Binder design against a Mycolicibacterium DUF222 protein

The target is the DUF222 domain-containing protein of Mycolicibacterium fluoranthenivorans.

Target sequence: MGPPSETELAWAIVEHATTHLTFRKRSEICMHIGAGDARLAIEIVLKSYVAAQRVLPGYLAAGAHAWIACYSGNVDEPRIRRLIHDATSTPATSEEH

Starting minibinder sequence: MSVAAQREKLFDLFREAFDKLIEKKGEDEKFRDRFNNLVRLVAHYVALAAELAAADDDDDEADDLEEIIDEFYEFVKNELEDFLDDLDA

All structures and outcomes here are computed predictions, untested by experiment.

1. What happens when the starting binder takes L41→I + H44→D + E79→L? The result is a large predicted loss, so the starting design stays. Binder L41 originally rests on target W11 and C30, while H44 lies against target R26, S27 and C30 and hydrogen-bonds to S27. The candidate cannot be placed reliably, perhaps partly because a short, charged aspartate replaces a packed ring.

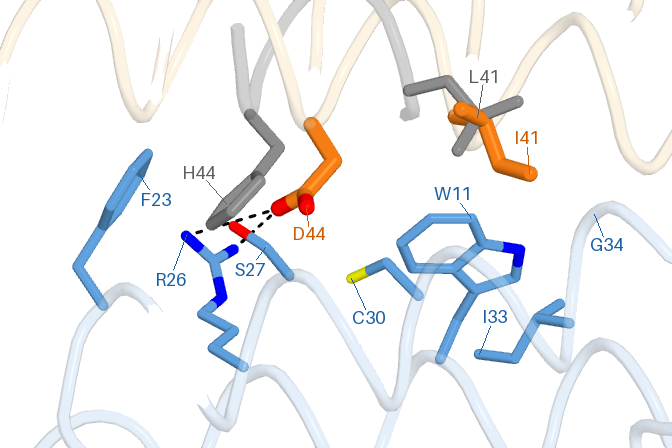
H44→D and L41→I near target W11, R26, S27 and C30, with old side chains gray, new ones orange and target residues blue. In every panel, a dashed line is a polar contact in that particular model; the text counts only contacts that most of the models share.

2. How does R40→P + L48→A + F72→M fare? Predicted affinity decreases sharply, leaving no trustworthy pose. Proline cannot reproduce the salt bridge from binder R40 to target E15 and probably disrupts helix 2. The other changes alter side chains that cover target F23, S27, C30 and M31.

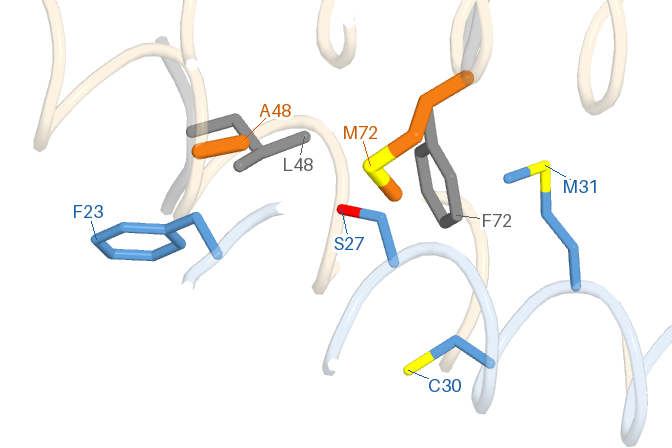
F72→M and L48→A beside target F23, S27, C30 and M31.

3. What follows from L48→Y + E51→D + F75→M? The set is predicted to destabilize the complex severely. Binder L48 and E51 normally meet target F23, and F75 covers target M31, G34 and A35. Side-chain shape may matter at both patches, but the new arrangement is too uncertain to interpret.

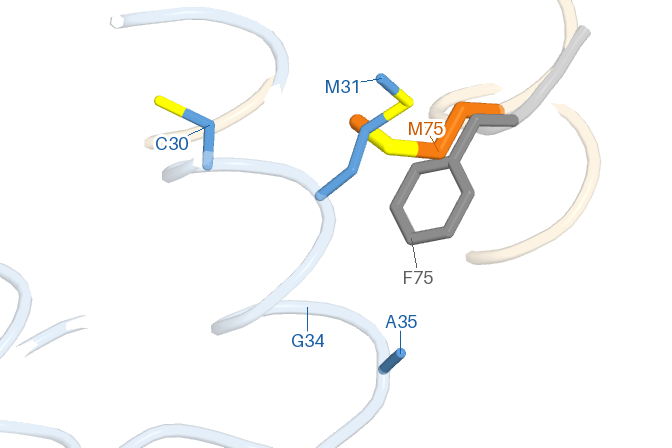
F75→M laid onto the earlier design's pose, by target M31, G34 and A35.

4. What does N37→M + H44→Y do? Predicted binding is reduced. Binder position 37 trades a hydrogen bond to target W11 for packing against W11, I33 and G34. The tyrosine keeps histidine's neighbours but lacks its hydrogen bond to target S27, which binder F72 also stops touching. The added packing apparently does not repay these losses.

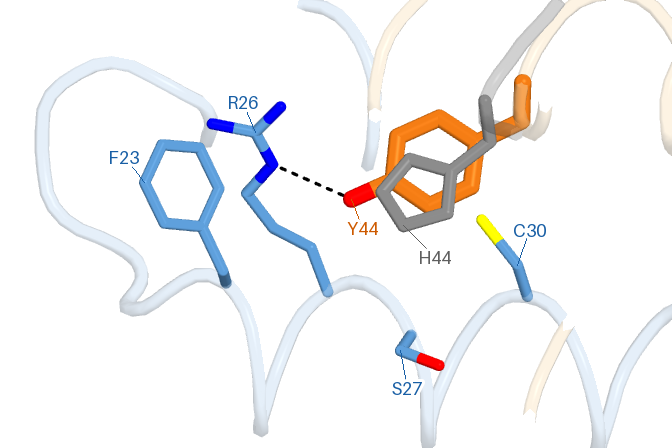
H44→Y among target F23, R26, S27 and C30.

5. How does the complex respond to F72→M + F75→Y? It suffers a large predicted loss. Binder M72 reaches target S27 and M31 but, unlike phenylalanine, misses C30. Binder Y75 hydrogen-bonds to the target backbone at M31 and A35, yet no longer packs against G34 and A35. Close nonpolar coverage seems worth more here than extra hydrogen bonds.

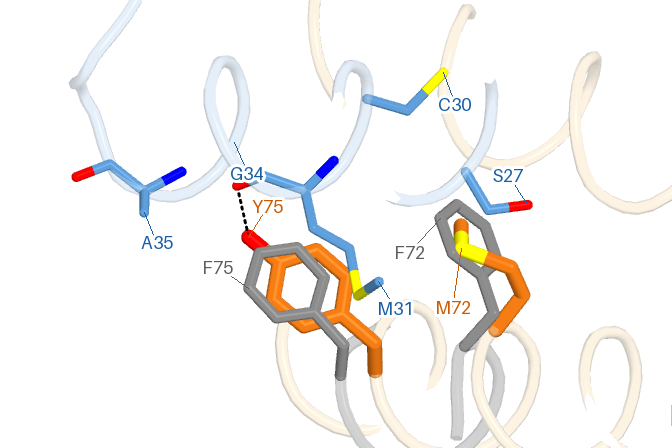
F75→Y and F72→M with target S27, C30, M31, G34 and A35.

6. What is the effect of N37→D + E79→K? Predicted affinity increases, and this candidate becomes the best design so far. Binder D37 retains the hydrogen bond to target W11, and its carboxylate may be a stronger acceptor. Where E79 only grazes target G34, lysine donates a hydrogen bond to that residue's backbone. Either change could be responsible.

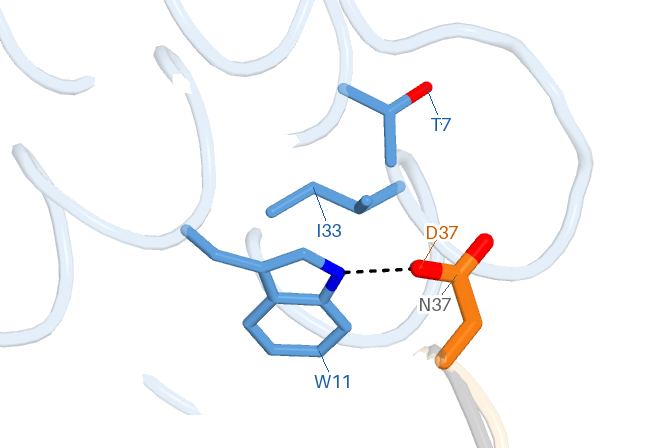
N37→D near target T7, W11 and I33.

7. What comes of adding L41→I + F75→Q? Predicted binding is greatly reduced, with no dependable placement of the binder. Isoleucine branches nearer the backbone than leucine and may fit target W11 and C30 poorly. Glutamine, meanwhile, offers a polar amide where a ring covers target M31, G34 and A35.

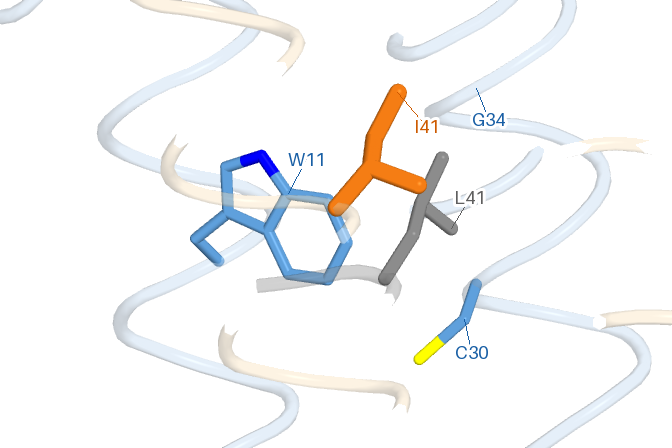
L41→I beside target W11, C30 and G34.

8. Where does E51→D + D64→L + F75→D lead? It brings a steep predicted loss and an unresolved pose. Binder E51 ordinarily leans on target F23, while D64 only brushes target R24. Replacing the F75 ring with a charge beside target M31 is a plausible cause, though it is not isolated.

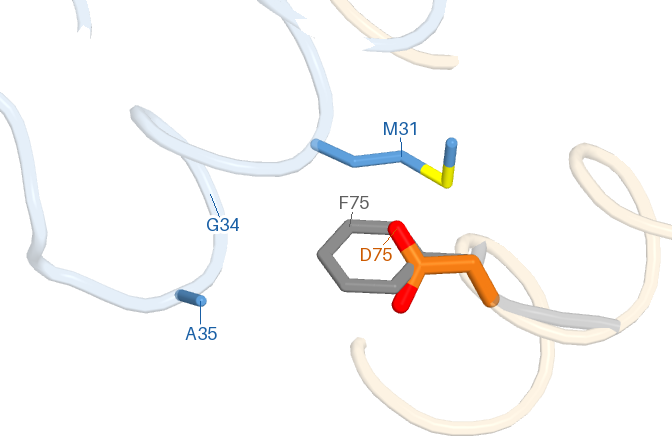
F75→D laid onto the earlier design's pose, near target M31, G34 and A35.

9. How does L48→V + F75→M compare with the best design so far? Predicted affinity decreases markedly. Valine scarcely reaches target F23, methionine holds target M31 but gives up G34 and A35, and binder F72 leaves target S27. Both replacements are hydrophobic, which suggests that reach and shape also count.

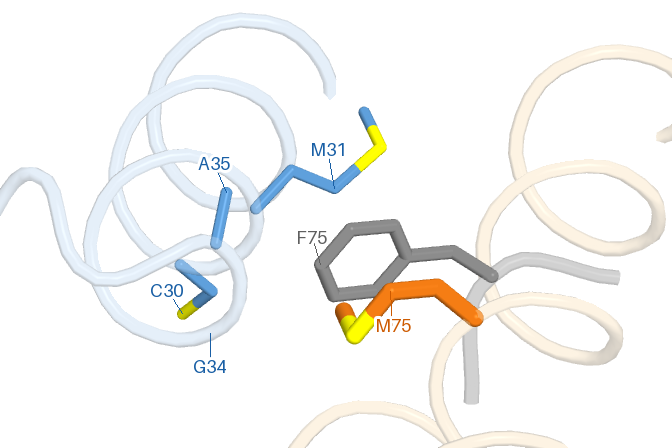
F75→M against target C30, M31, G34 and A35.

10. What about R40→K + L41→I? The pair is predicted to destabilize the complex strongly. Both positions still touch target W11, but lysine lacks arginine's salt bridges to target E8 and E15, and isoleucine misses target C30. Binder F75 also loses target A35. Keeping charge and hydrophobicity does not ensure keeping contacts.

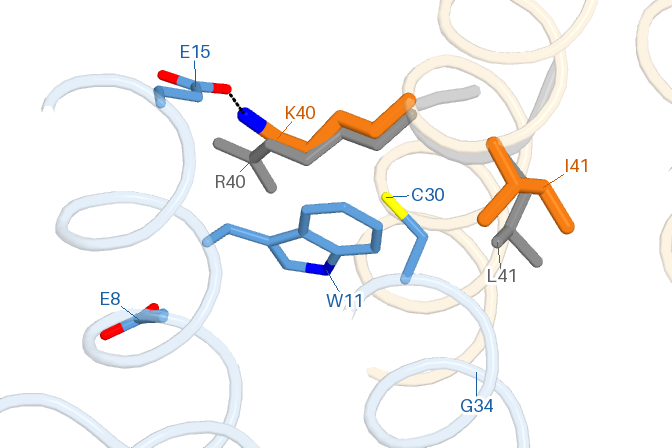
R40→K and L41→I with target E8, W11, E15 and C30.

11. What results from I68→E + F72→M + F75→S? A large predicted loss follows, and no credible pose emerges. The original helix 3 residues form a nonpolar strip running from target R24 past M31 to A35. Making both ends polar and removing the central ring probably dismantles it.

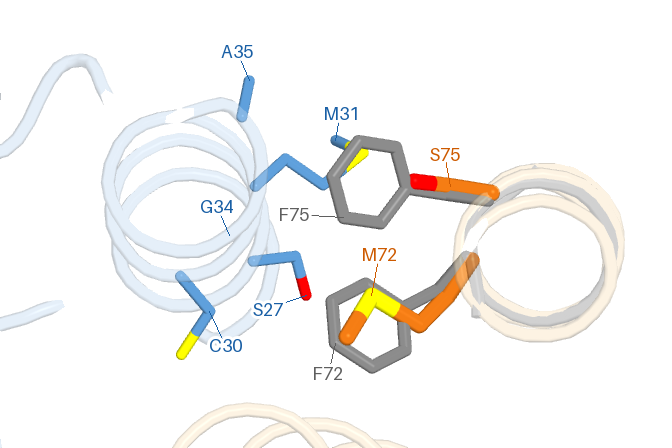
F72→M and F75→S laid onto the earlier design's pose, by target C30, M31, G34 and A35.

12. How does R40→H + A43→K turn out? Predicted binding is improved, and both changes carry forward. Histidine gives up the salt bridges to target E8 and E15, but stays against W11 and hydrogen-bonds to E15. Binder K43 forms a salt bridge with E15 from a previously idle position, so two residues appear to share arginine's former job.

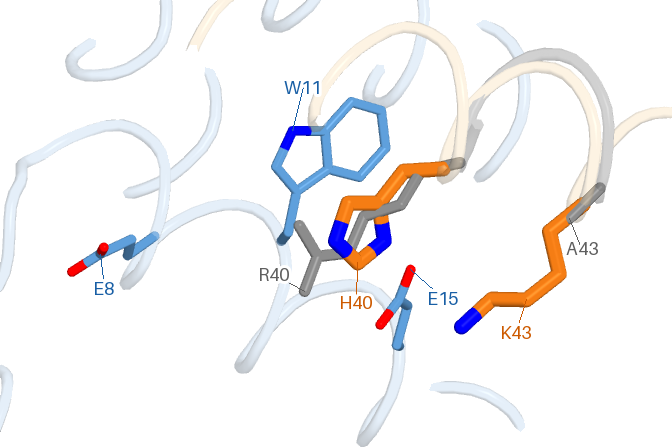
R40→H and A43→K near target E8, W11 and E15.

13. What does R15→Q + D64→E + E74→S bring? Predicted binding is essentially unchanged, and the changes are not kept. Either acid at binder position 64 pairs with target R24, while binder positions 15 and 74 make no lasting target contact before or after.

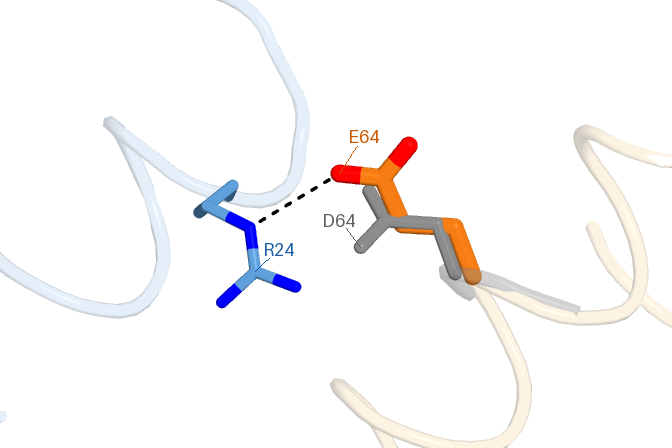
D64→E beside target R24.

14. What happens with I68→G + E71→K + K79→R? Predicted affinity decreases greatly. Binder R79 preserves the backbone hydrogen bond to target G34, but G68 loses the packing against target R24, and K71 loses light contact with R24 and M31. The binder shifts, parting its E51, E67 and F75 from target F23, R24 and A35, respectively. Glycine may both remove support and loosen helix 3.

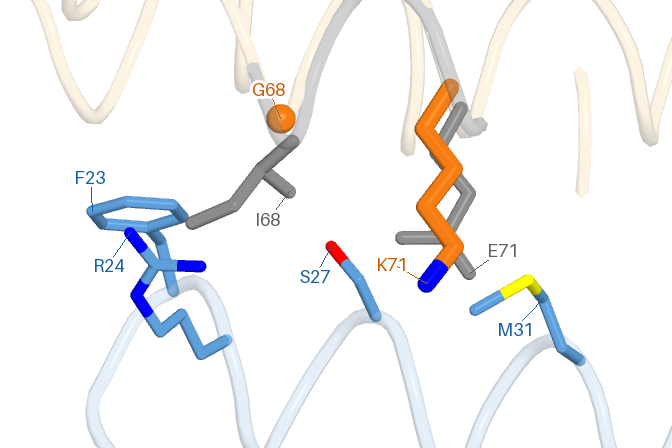
I68→G and E71→K among target F23, R24, S27 and M31.

15. How does F11→K + D64→E perform? It gives a predicted loss. The salt bridge to target R24 persists and binder I68 gains target F23, but H40 loses its hydrogen bond to target E15. Since candidate 13 tolerates D64→E, suspicion falls on F11→K. This helix 1 position has no steady target contact, so it may act through the binder's fold.

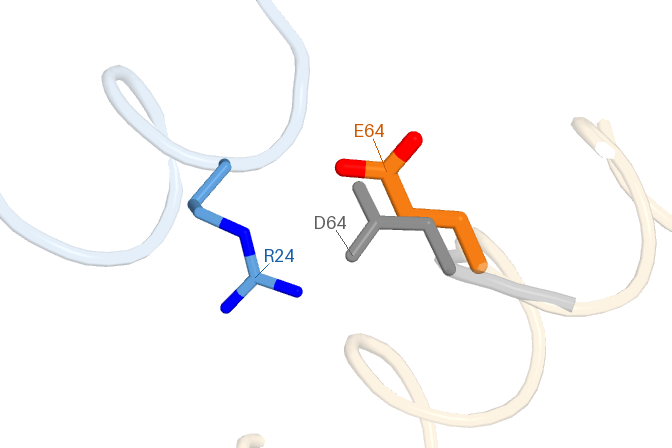
D64→E with target R24.

16. What is the outcome of K43→E + L48→A + D64→E? These changes are predicted to destabilize the complex. Binder E43 loses the salt bridge to target E15 and may repel it. Alanine still touches target F23, now joined by binder H44. Binder E64 pairs with and packs against target R24, but E67 loses its own bridge there.

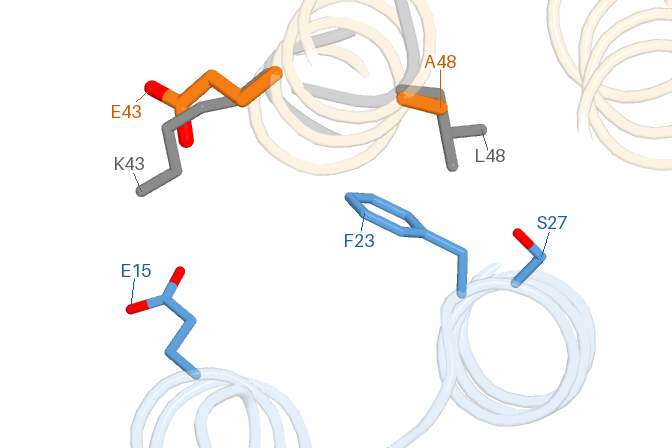
L48→A and K43→E near target E15, F23 and S27.

17. What follows from K30→D + E71→T? Predicted affinity stays about level, so the best design so far stands. Binder position 30 has no stable target contact either way. Threonine drops glutamate's faint contacts with target R24 and M31, and binder F75 slips off target A35, apparently at little cost.

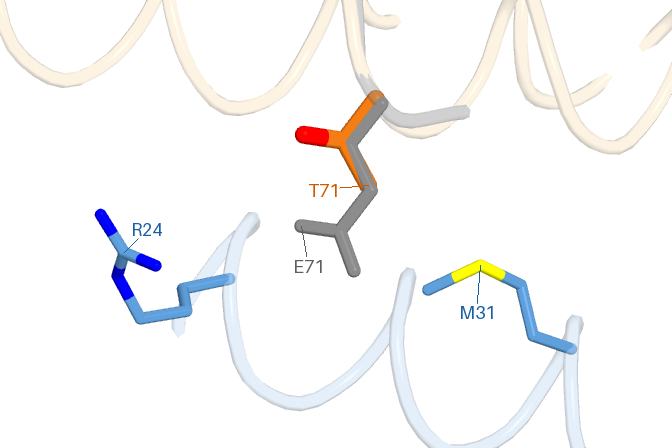
E71→T beside target R24 and M31.

18. How does L48→D + I68→N affect the complex? Predicted binding is heavily reduced. Packing against target F23 and R24 gives way to hydrogen bonds with target S27, and binder D48 and E51 form salt bridges to target R26. Binder H44 gains target W11 but loses R26 and S27. The new polar contacts seem a poor substitute for hydrophobic packing.

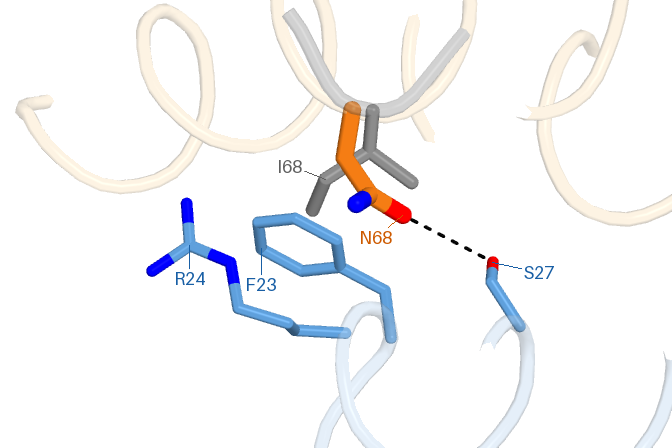
I68→N near target F23, R24 and S27.

19. What does F18→K + L52→V + L65→Q do? It yields a predicted gain and is kept. Binder V52 newly packs against target F23, Q65 maintains leucine's contact with that ring, and position 18 stays out of the interface. Binder L48 adds target R26 and S27, while H44 exchanges target R26 for W11. Better packing may outweigh the hydrogen bonds lost from H40 to target E15 and from H44 to target S27.

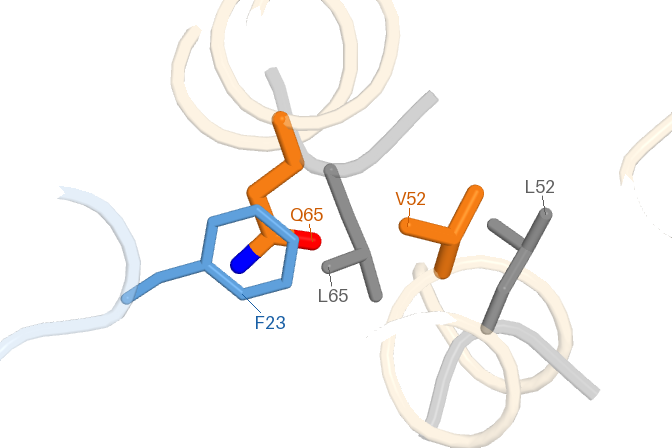
L65→Q and L52→V around target F23.

Candidate 19 is the best design overall, a large predicted gain over the start. It carries F18→K + N37→D + R40→H + A43→K + L52→V + L65→Q + E79→K.

Final sequence: MSVAAQREKLFDLFREAKDKLIEKKGEDEKFRDRFNDLVHLVKHYVALAAEVAAADDDDDEADDQEEIIDEFYEFVKNKLEDFLDDLDA

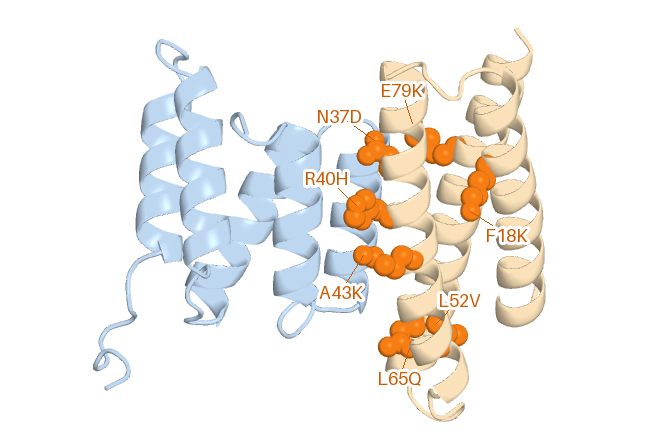
The whole final complex, with the target pale blue, the binder pale orange and side chains that differ from the start as orange spheres.

The predictions favor a closely fitted, largely nonpolar face on binder helices 2 and 3. Leucine at 41 and histidine at 44 cover target W11 and C30, while phenylalanines at 72 and 75 span target C30, M31, G34 and A35. Target F23 is surrounded by binder L48, V52, I68 and I69, together with E51 and Q65.

Around that face, they favor matched polar groups: an acceptor such as D37 and a ring such as H40 for target W11, a positive K43 for target E15, an acidic E51 for target R26, and a donor such as K79 for the backbone of target G34.

They disfavor isoleucine at binder position 41, replacement of the rings at 44, 72 or 75, small or polar residues at 48 and 68, proline at 40 and an acid at 43. Because every candidate combines changes, these preferences are inferences, but new hydrogen bonds repeatedly fail to make up for lost packing in the modelled complex.